The binder covered a largely hydrophobic surface of V-type ATP synthase subunit F from the Parcubacteria group, where several strands lie between helices and are edged by loops. The starting design was a 94-residue minibinder that laid two helices across this surface.

Target sequence: MKAAIIGEKNMVLAFNDLGMDVFAVDNYDDFEKAKQKISKDFAVVFITETIANKYNLDDLYDKALPAVLIIPGVKSELAEGSASLKKIIERALGSELNI

Starting binder: SEELEEEIEEIKEEMEENLEQMVKLVQFIYKKIRRINKKAAENDDDDDDDDDDDELKRFKKELKGAVKEFIELVTEYRYLKAGVKKIKKKLKSQ

Structure prediction before any mutation:
Amino acid sequence: MKAAIIGEKNMVLAFNDLGMDVFAVDNYDDFEKAKQKISKDFAVVFITETIANKYNLDDLYDKALPAVLIIPGVKSELAEGSASLKKIIERALGSELNI
Amino acid sequence: SEELEEEIEEIKEEMEENLEQMVKLVQFIYKKIRRINKKAAENDDDDDDDDDDDELKRFKKELKGAVKEFIELVTEYRYLKAGVKKIKKKLKSQ
């Protein structure tokens, strides 16, 4: 299985040589194309907070894979701590196998 | 049966331990993403120092390893969860 990162171009260019699939998003069409490339082959997709706030993520959350994790802005990390992150990860993995 | 219920609780304990490991690893991943982006912004300003490049390479290598480990933890968590669901079906059929 593999990982992906989706975000604005200036935030994701540094990650091209890390073995992650990188999806730079400038507009809605870029985001839709990125979503279409996200498959069950992915264990996790990281989405920048900026992109997550601009576009609807429901299609990504409806599937058992990948786990969808939002990369927080600077202040969001300070507020959440381990307990809040635990709930976020559990929810990301809990949408699978509802059948 | 009581034996199947005990098995479920044991697996749930393993899932909880796995989840705690995932939390720590995601916190590490977020810190590395932040440090990489901070270094990239500094290099745009005025500097292409060899020390900065080595540190950026280290952060990227650590991030790559952490992401790989996180994928392994996700795989294990899903295996354990499927095991719990299977046992719950046995309980309802009895």

All structures, and every gain, loss or tie described here, were computed rather than measured. Each variant was built on the best design so far, called the parent, and compared with it.

The first variant changed binder Ile36 to Tyr and Lys60 to Arg. Ile36 had rested on target Phe15, while Lys60 lay against target Leu18 and hydrogen-bonded to the backbone of Ala14. The mutations were predicted to be neutral for binding, and the parent was retained. Tyr36 met target Ala14 instead of Phe15, and Arg60 kept the lysine's contacts while adding a hydrogen bond to the Asn16 backbone, with no evident net benefit.

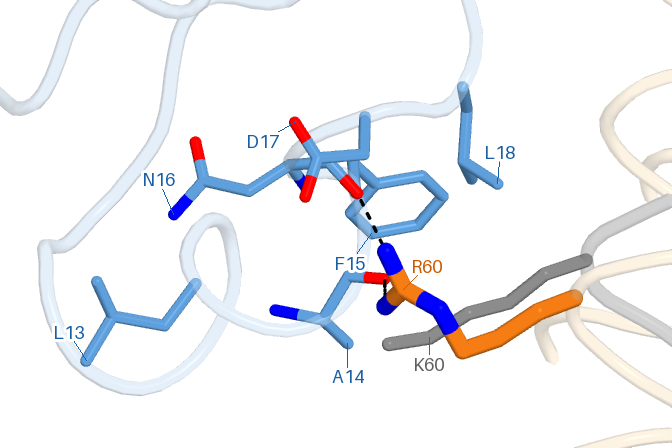
Lys60 to Arg beside target Ala14, Asn16 and Leu18, with the old side chain in gray, the new one in orange and target residues in blue. These views use one predicted model apiece and draw its polar contacts as dashes; a bond that most other predictions lack is treated as absent in the text.

Binder Met22 to Val and Val23 to Gln came next, both in the first helix. Met22 had contacted target Ile89 and Leu93, and Val23 had faced Ser82, Leu85 and Lys86. Against the parent, predicted binding was far inferior, and no reliable pose emerged. Shortening one side chain and making its neighbor polar probably weakened the hydrophobic fit to this target helix.

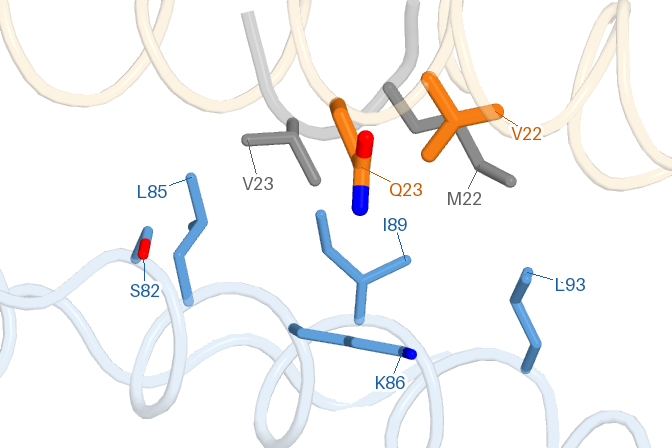
Met22 to Val and Val23 to Gln near target Leu85, Lys86, Ile89 and Leu93.

Another variant combined binder Tyr30 to Val with Arg78 to Lys. Tyr30 had sat against target Phe46, Ile71 and Pro72 and hydrogen-bonded to the Ile70 backbone, while Arg78 touched target Leu65. This variant was expected to bind much more weakly than the parent and could not be placed with confidence. Valine has neither the reach nor the hydroxyl of tyrosine, making it the likelier cause, although it was not tested alone.

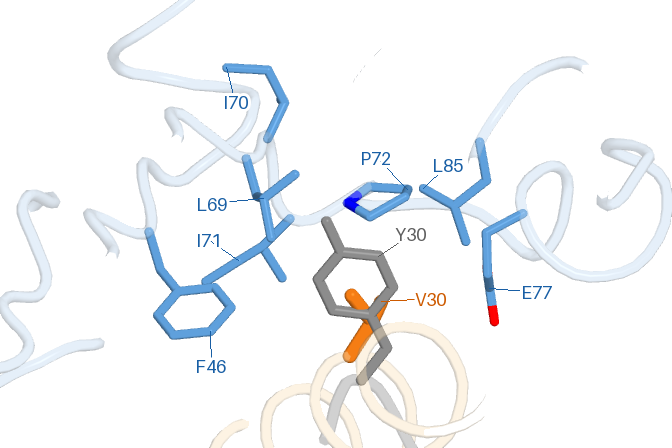
Tyr30 to Val among target Phe46, Ile70, Ile71 and Pro72.

Binder Asn37 to Asp was paired with Lys81 to Gln. Asn37 had contacted target Met11 and Phe15, and Lys81 had hydrogen-bonded to the backbones of target Leu93 and Gly94. Predicted affinity went down, and the variant was dropped. Asp37 retained only target Met11, and Gln81 only the bond to Leu93. A carboxylate beside nonpolar side chains may have been costly, as may the lost hydrogen bond.

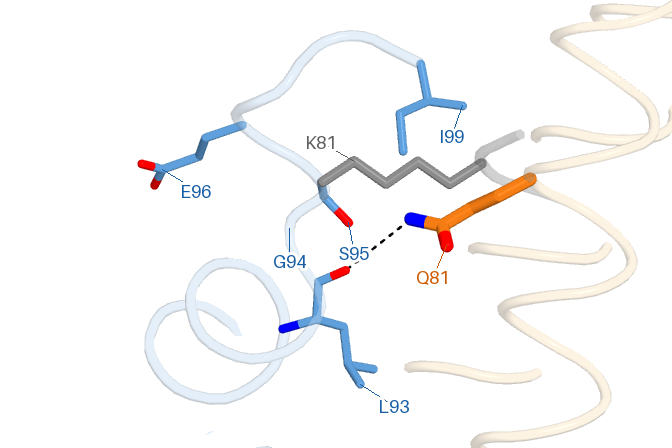
Lys81 to Gln near target Leu93 and Gly94.

Binder Glu20 to Arg and Ile33 to Arg were then applied. Glu20 had only grazed target Lys86, whereas Ile33 was seated on target Phe15 and Ile71. The computed verdict was a large loss, with no dependable pose. Burying a charge in the hydrophobic site around binder position 33 was a plausible cause, though Arg20 might also have been repelled by target Lys86.

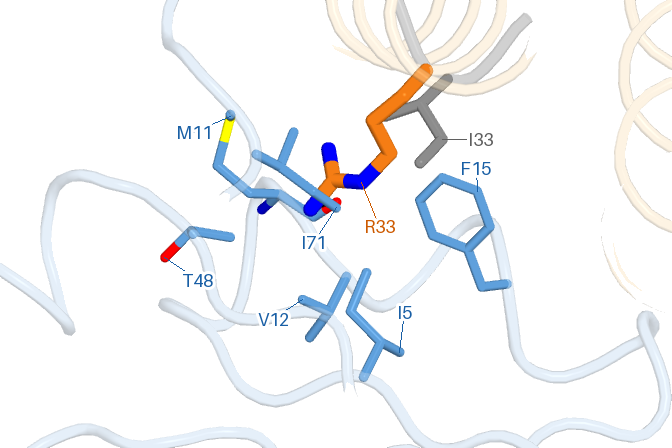
Ile33 to Arg facing target Ile5, Phe15 and Ile71.

The next variant carried binder Val26 to Pro and Ile29 to Leu. Val26 had touched target Leu69, Leu85 and Ile89, and Ile29 had touched Phe46. The model expected binding to fall sharply and left the binder's position uncertain. Proline lacks the backbone amide hydrogen that a helix needs, so it probably distorted the first helix, masking any effect of the milder leucine substitution.

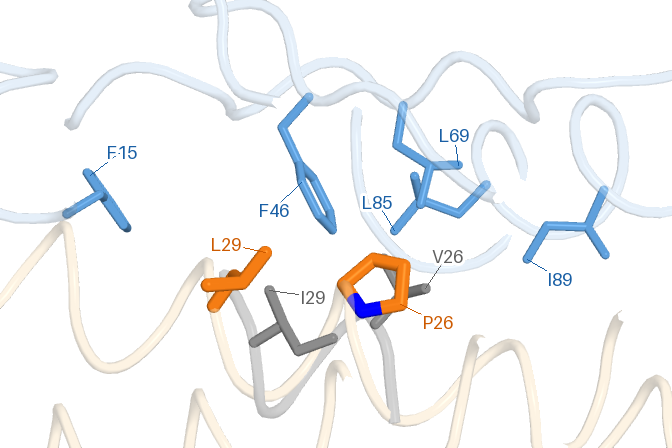
Val26 to Pro and Ile29 to Leu against target Phe46, Leu69, Leu85 and Ile89.

Binder Gln27 to Arg was combined with Ile71 to Val. Gln27 had lain on target Leu85, and Ile71, in the second helix, on target Met1, Lys2, Ala3 and Ala43. The pair was predicted to benefit binding, and this variant became the parent. Arg27 stayed on target Leu85 and added a hydrogen bond to Ser82, while Val71 kept Met1 and Ala43. Arginine's long stem and polar tip may have suited this border between nonpolar and polar surface, but the smaller valine could also have eased the fit.

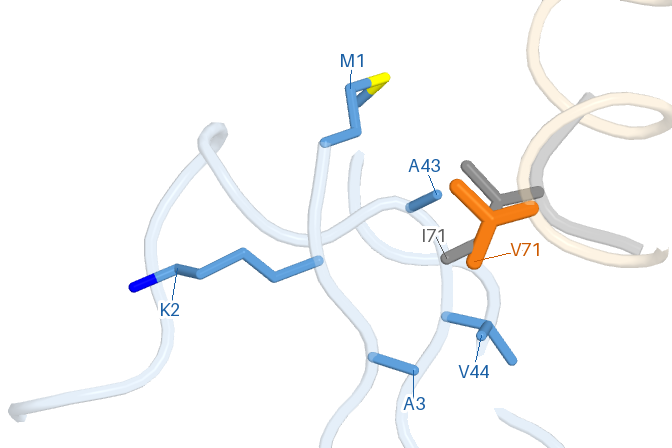
Ile71 to Val beside target Met1, Lys2, Ala3 and Ala43.

In this background, binder Glu16 was changed to Trp and Leu19 to Asp. Glu16 had formed a salt bridge with target Lys86 while lying near the like-charged Glu90, and Leu19 had contacted Lys86, Ile89 and Glu90. Modelled binding was indistinguishable from that of the parent, which was kept. Trp16 made little contact, but Asp19 took over the salt bridge and touched target Leu97, perhaps offsetting the loss of the leucine.

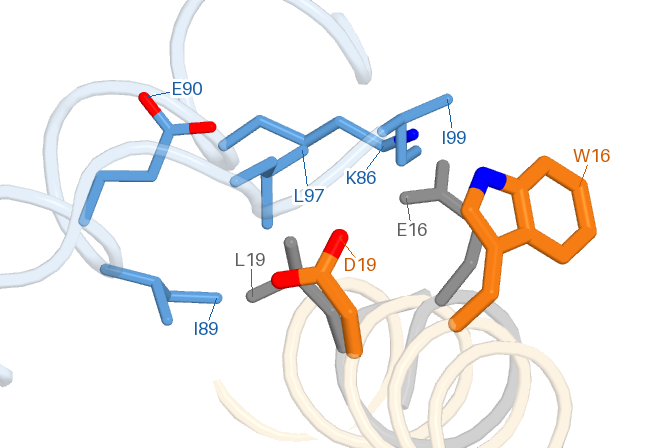
Glu16 to Trp and Leu19 to Asp near target Lys86, Ile89, Glu90 and Leu97.

Binder Asn37 to Asp returned, now with Ile36 to Met. Both original residues had touched target Phe15, and Asn37 also Met11. Much weaker binding than the parent's was expected, and no convincing pose was found. Asp37 had now appeared in two unfavorable variants, suggesting that a negative charge suited this patch poorly. The steeper decline could have reflected Met36 or the different parent.

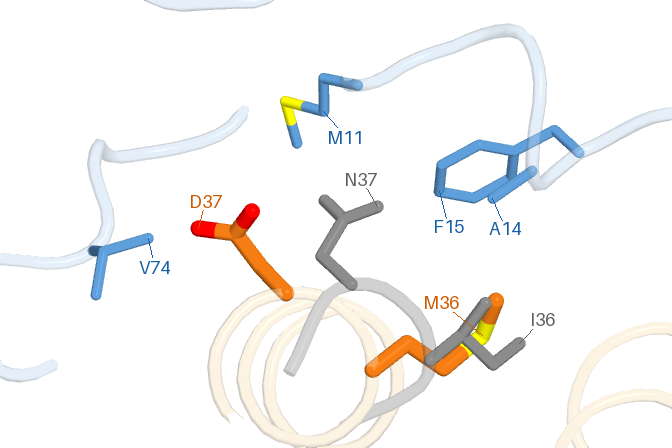
Ile36 to Met and Asn37 to Asp near target Met11, Ala14 and Phe15.

Binder Ile33 to Phe was tested with Ala40 to Gln. Ile33 had contacted target Phe15 and Ile71, while Ala40 scarcely reached Ala14. Predicted affinity went up, and both mutations were carried forward. Phe33 kept the isoleucine's partners and extended to target Ile5, Met20 and Phe46, and Gln40 settled against Ala14. The ring probably filled the hydrophobic site more completely, consistent with the earlier result for arginine, although its contribution was not isolated.

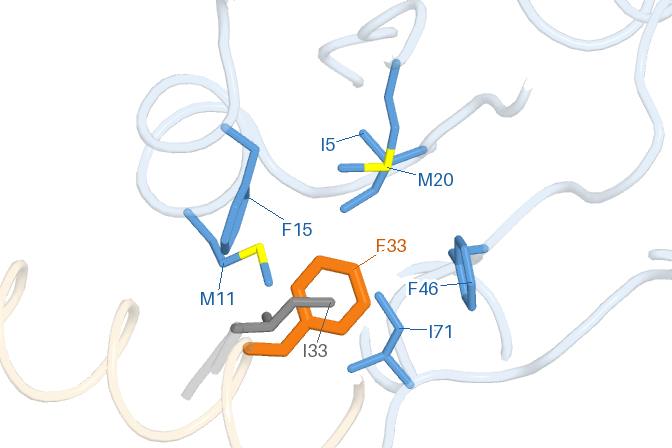
Ile33 to Phe surrounded by target Ile5, Phe15, Met20, Phe46 and Ile71.

The following variant changed binder Arg34 to Tyr and Leu63 to Val. In the parent, Arg34 only brushed target Gly73, Ser76 and Glu77, and Leu63 touched target Phe15. The computed result was neutral, and neither mutation was adopted. Tyr34 lay on target Val74 and Leu78, and Val63 on Leu18, while binder Phe33 exchanged target Phe46 for Met11. Packing appeared to have been redistributed rather than improved.

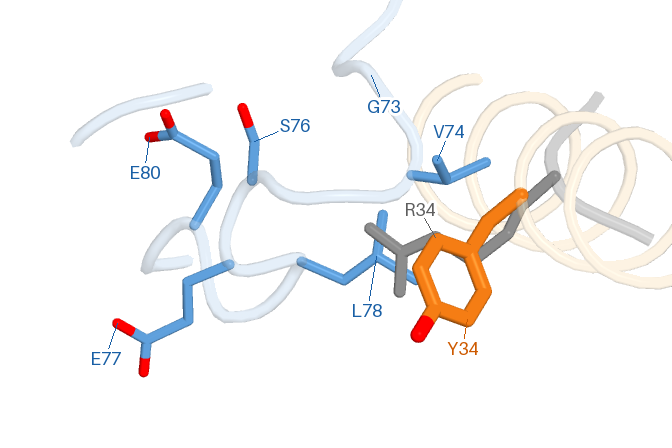
Arg34 to Tyr along the target loop containing Gly73, Val74 and Leu78.

Two conservative mutations followed, binder Lys31 to Arg and Val67 to Ile. Lys31 had no persistent target contact, and Val67 rested on target Met20. The model expected binding to hold, so the parent stood. Arg31 only skimmed target Leu78 and Ile67 remained on Met20, which suggested that the extra carbon was accommodated without adding useful packing.

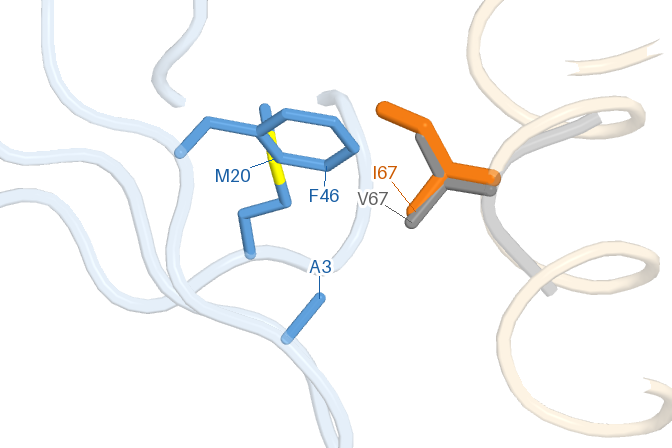
Val67 to Ile near target Ala3, Met20 and Phe46.

Binder Glu16 to Gly was then paired with Gln40 to Met. Glu16 had bridged to target Lys86, close to Glu90, and Gln40 had contacted Ala14. These mutations were predicted to have little effect on binding and were not retained. Gly16 had no stable target contact, and Met40 still touched Ala14. The salt bridge seemed dispensable, perhaps because repulsion from target Glu90 had offset its value.

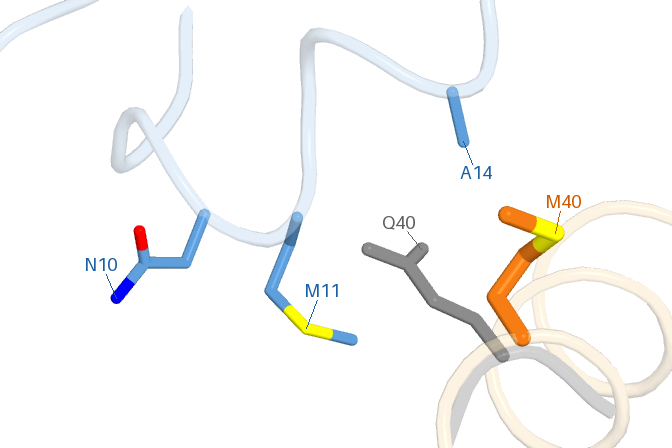
Gln40 to Met beside target Asn10, Met11 and Ala14.

Binder Leu19 to Tyr was introduced with Arg78 to Asp. Leu19 had touched target Lys86, Ile89 and Glu90, while Arg78 lay on target Leu65 and hydrogen-bonded to the Ala64 backbone. Computed binding was superior to the parent's, and the variant replaced it. Tyr19 spanned target Lys86, Ile89 and Leu97, and Asp78 kept Leu65 without the hydrogen bond. Binder Lys31, Arg34 and Lys38 gained contacts with the target loop from Val74 to Glu80, while binder Glu16 lost its salt bridge. The ring or a small shift in pose may have helped, but the earlier tolerance of Asp19 argued against a strict need for a hydrophobic residue there.

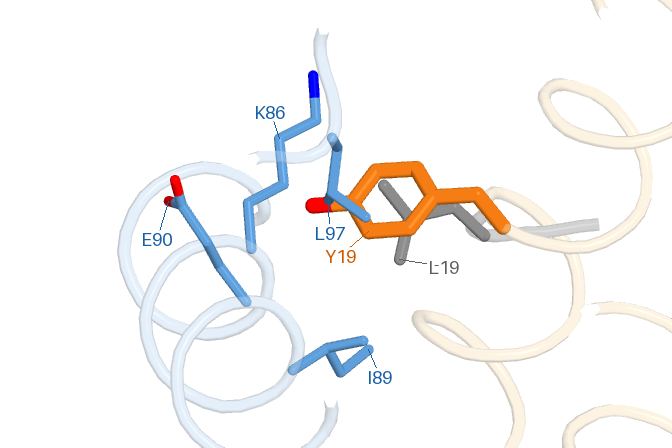
Leu19 to Tyr against target Lys86, Ile89, Glu90 and Leu97.

Binder Lys31 to Arg was revisited with Asn37 to Ile. In the new parent, Lys31 touched target Glu80 and Asn37 touched target Val74. Binding was expected to be on par with the parent, which remained in place. Arg31 formed a salt bridge with target Glu80 and reached Leu78, and Ile37 contacted Met11, Phe15 and Val74. Binder Arg34, however, lost its packing and hydrogen bond to target Val74, possibly cancelling these additions.

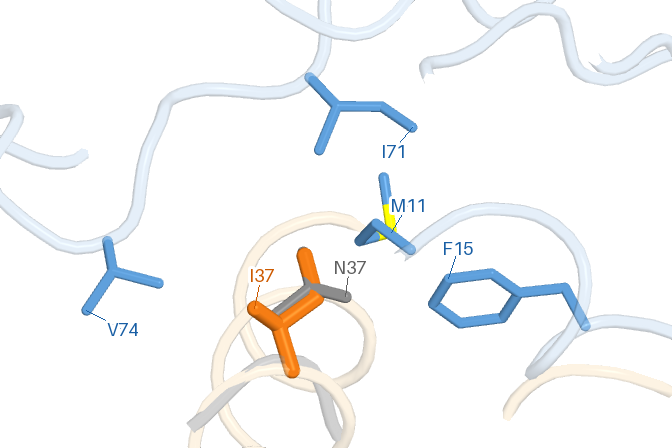
Asn37 to Ile among target Met11, Phe15 and Val74.

Binder Val23 to Ala was combined with Val67 to Ala. Val23 had packed against target Leu85 and Ile89, and Val67 against Met20 and Phe46. Predicted affinity dropped steeply, no trustworthy pose remained, and the variant was rejected. Trimming a valine from each helix probably left gaps over the hydrophobic surface.

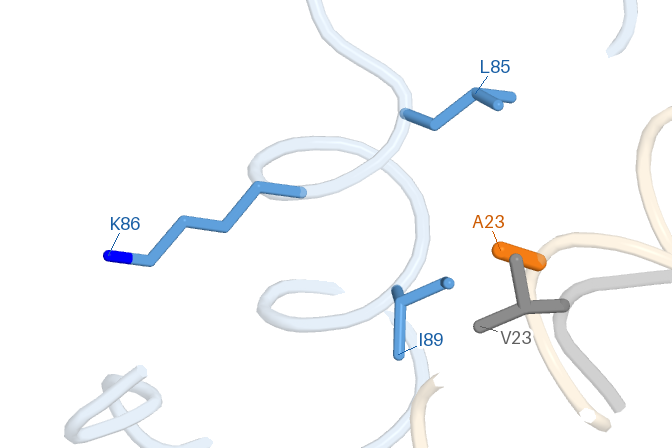
Val23 to Ala facing target Leu85, Lys86 and Ile89.

The best design overall carried Leu19 to Tyr, Gln27 to Arg, Ile33 to Phe, Ala40 to Gln, Ile71 to Val and Arg78 to Asp. It was predicted to bind far better than the starting design, with a confidently modelled interface.

Final binder: SEELEEEIEEIKEEMEENYEQMVKLVRFIYKKFRRINKKQAENDDDDDDDDDDDELKRFKKELKGAVKEFVELVTEYDYLKAGVKKIKKKLKSQ

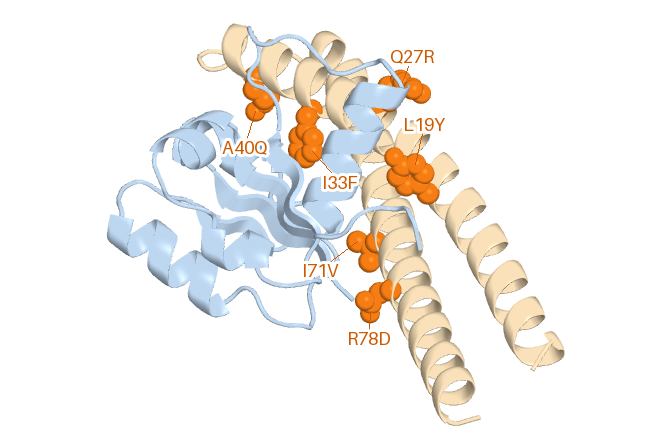
The final complex, with the target in pale blue, the binder in pale orange and side chains that differ from the start as orange spheres.

The predictions favored a continuous hydrophobic face on an unbroken first helix, although paired mutations left individual contributions uncertain. Binder Phe33 filled the site formed by target Ile5, Phe15, Phe46 and Ile71, with Ile29 alongside, and Tyr30 combined packing with a hydrogen bond to the target Ile70 backbone. Binder Tyr19, Met22, Val23 and Val26 covered the target helix bearing Leu85, Ile89 and Leu93. From the second helix, Val or Ile at position 67 suited target Met20, while Phe70 and Val71 covered the adjoining strands.

Along the edge, the favored design used long basic side chains at binder positions 27, 34 and 60 to hydrogen-bond to the target backbone. Binder positions 16, 31 and 40 were permissive, and added contacts did not always improve predicted binding. The computations disfavored variants with proline at binder position 26, arginine at 33, aspartate at 37, glutamine at 23, or smaller side chains at 22, 23, 30 and 67.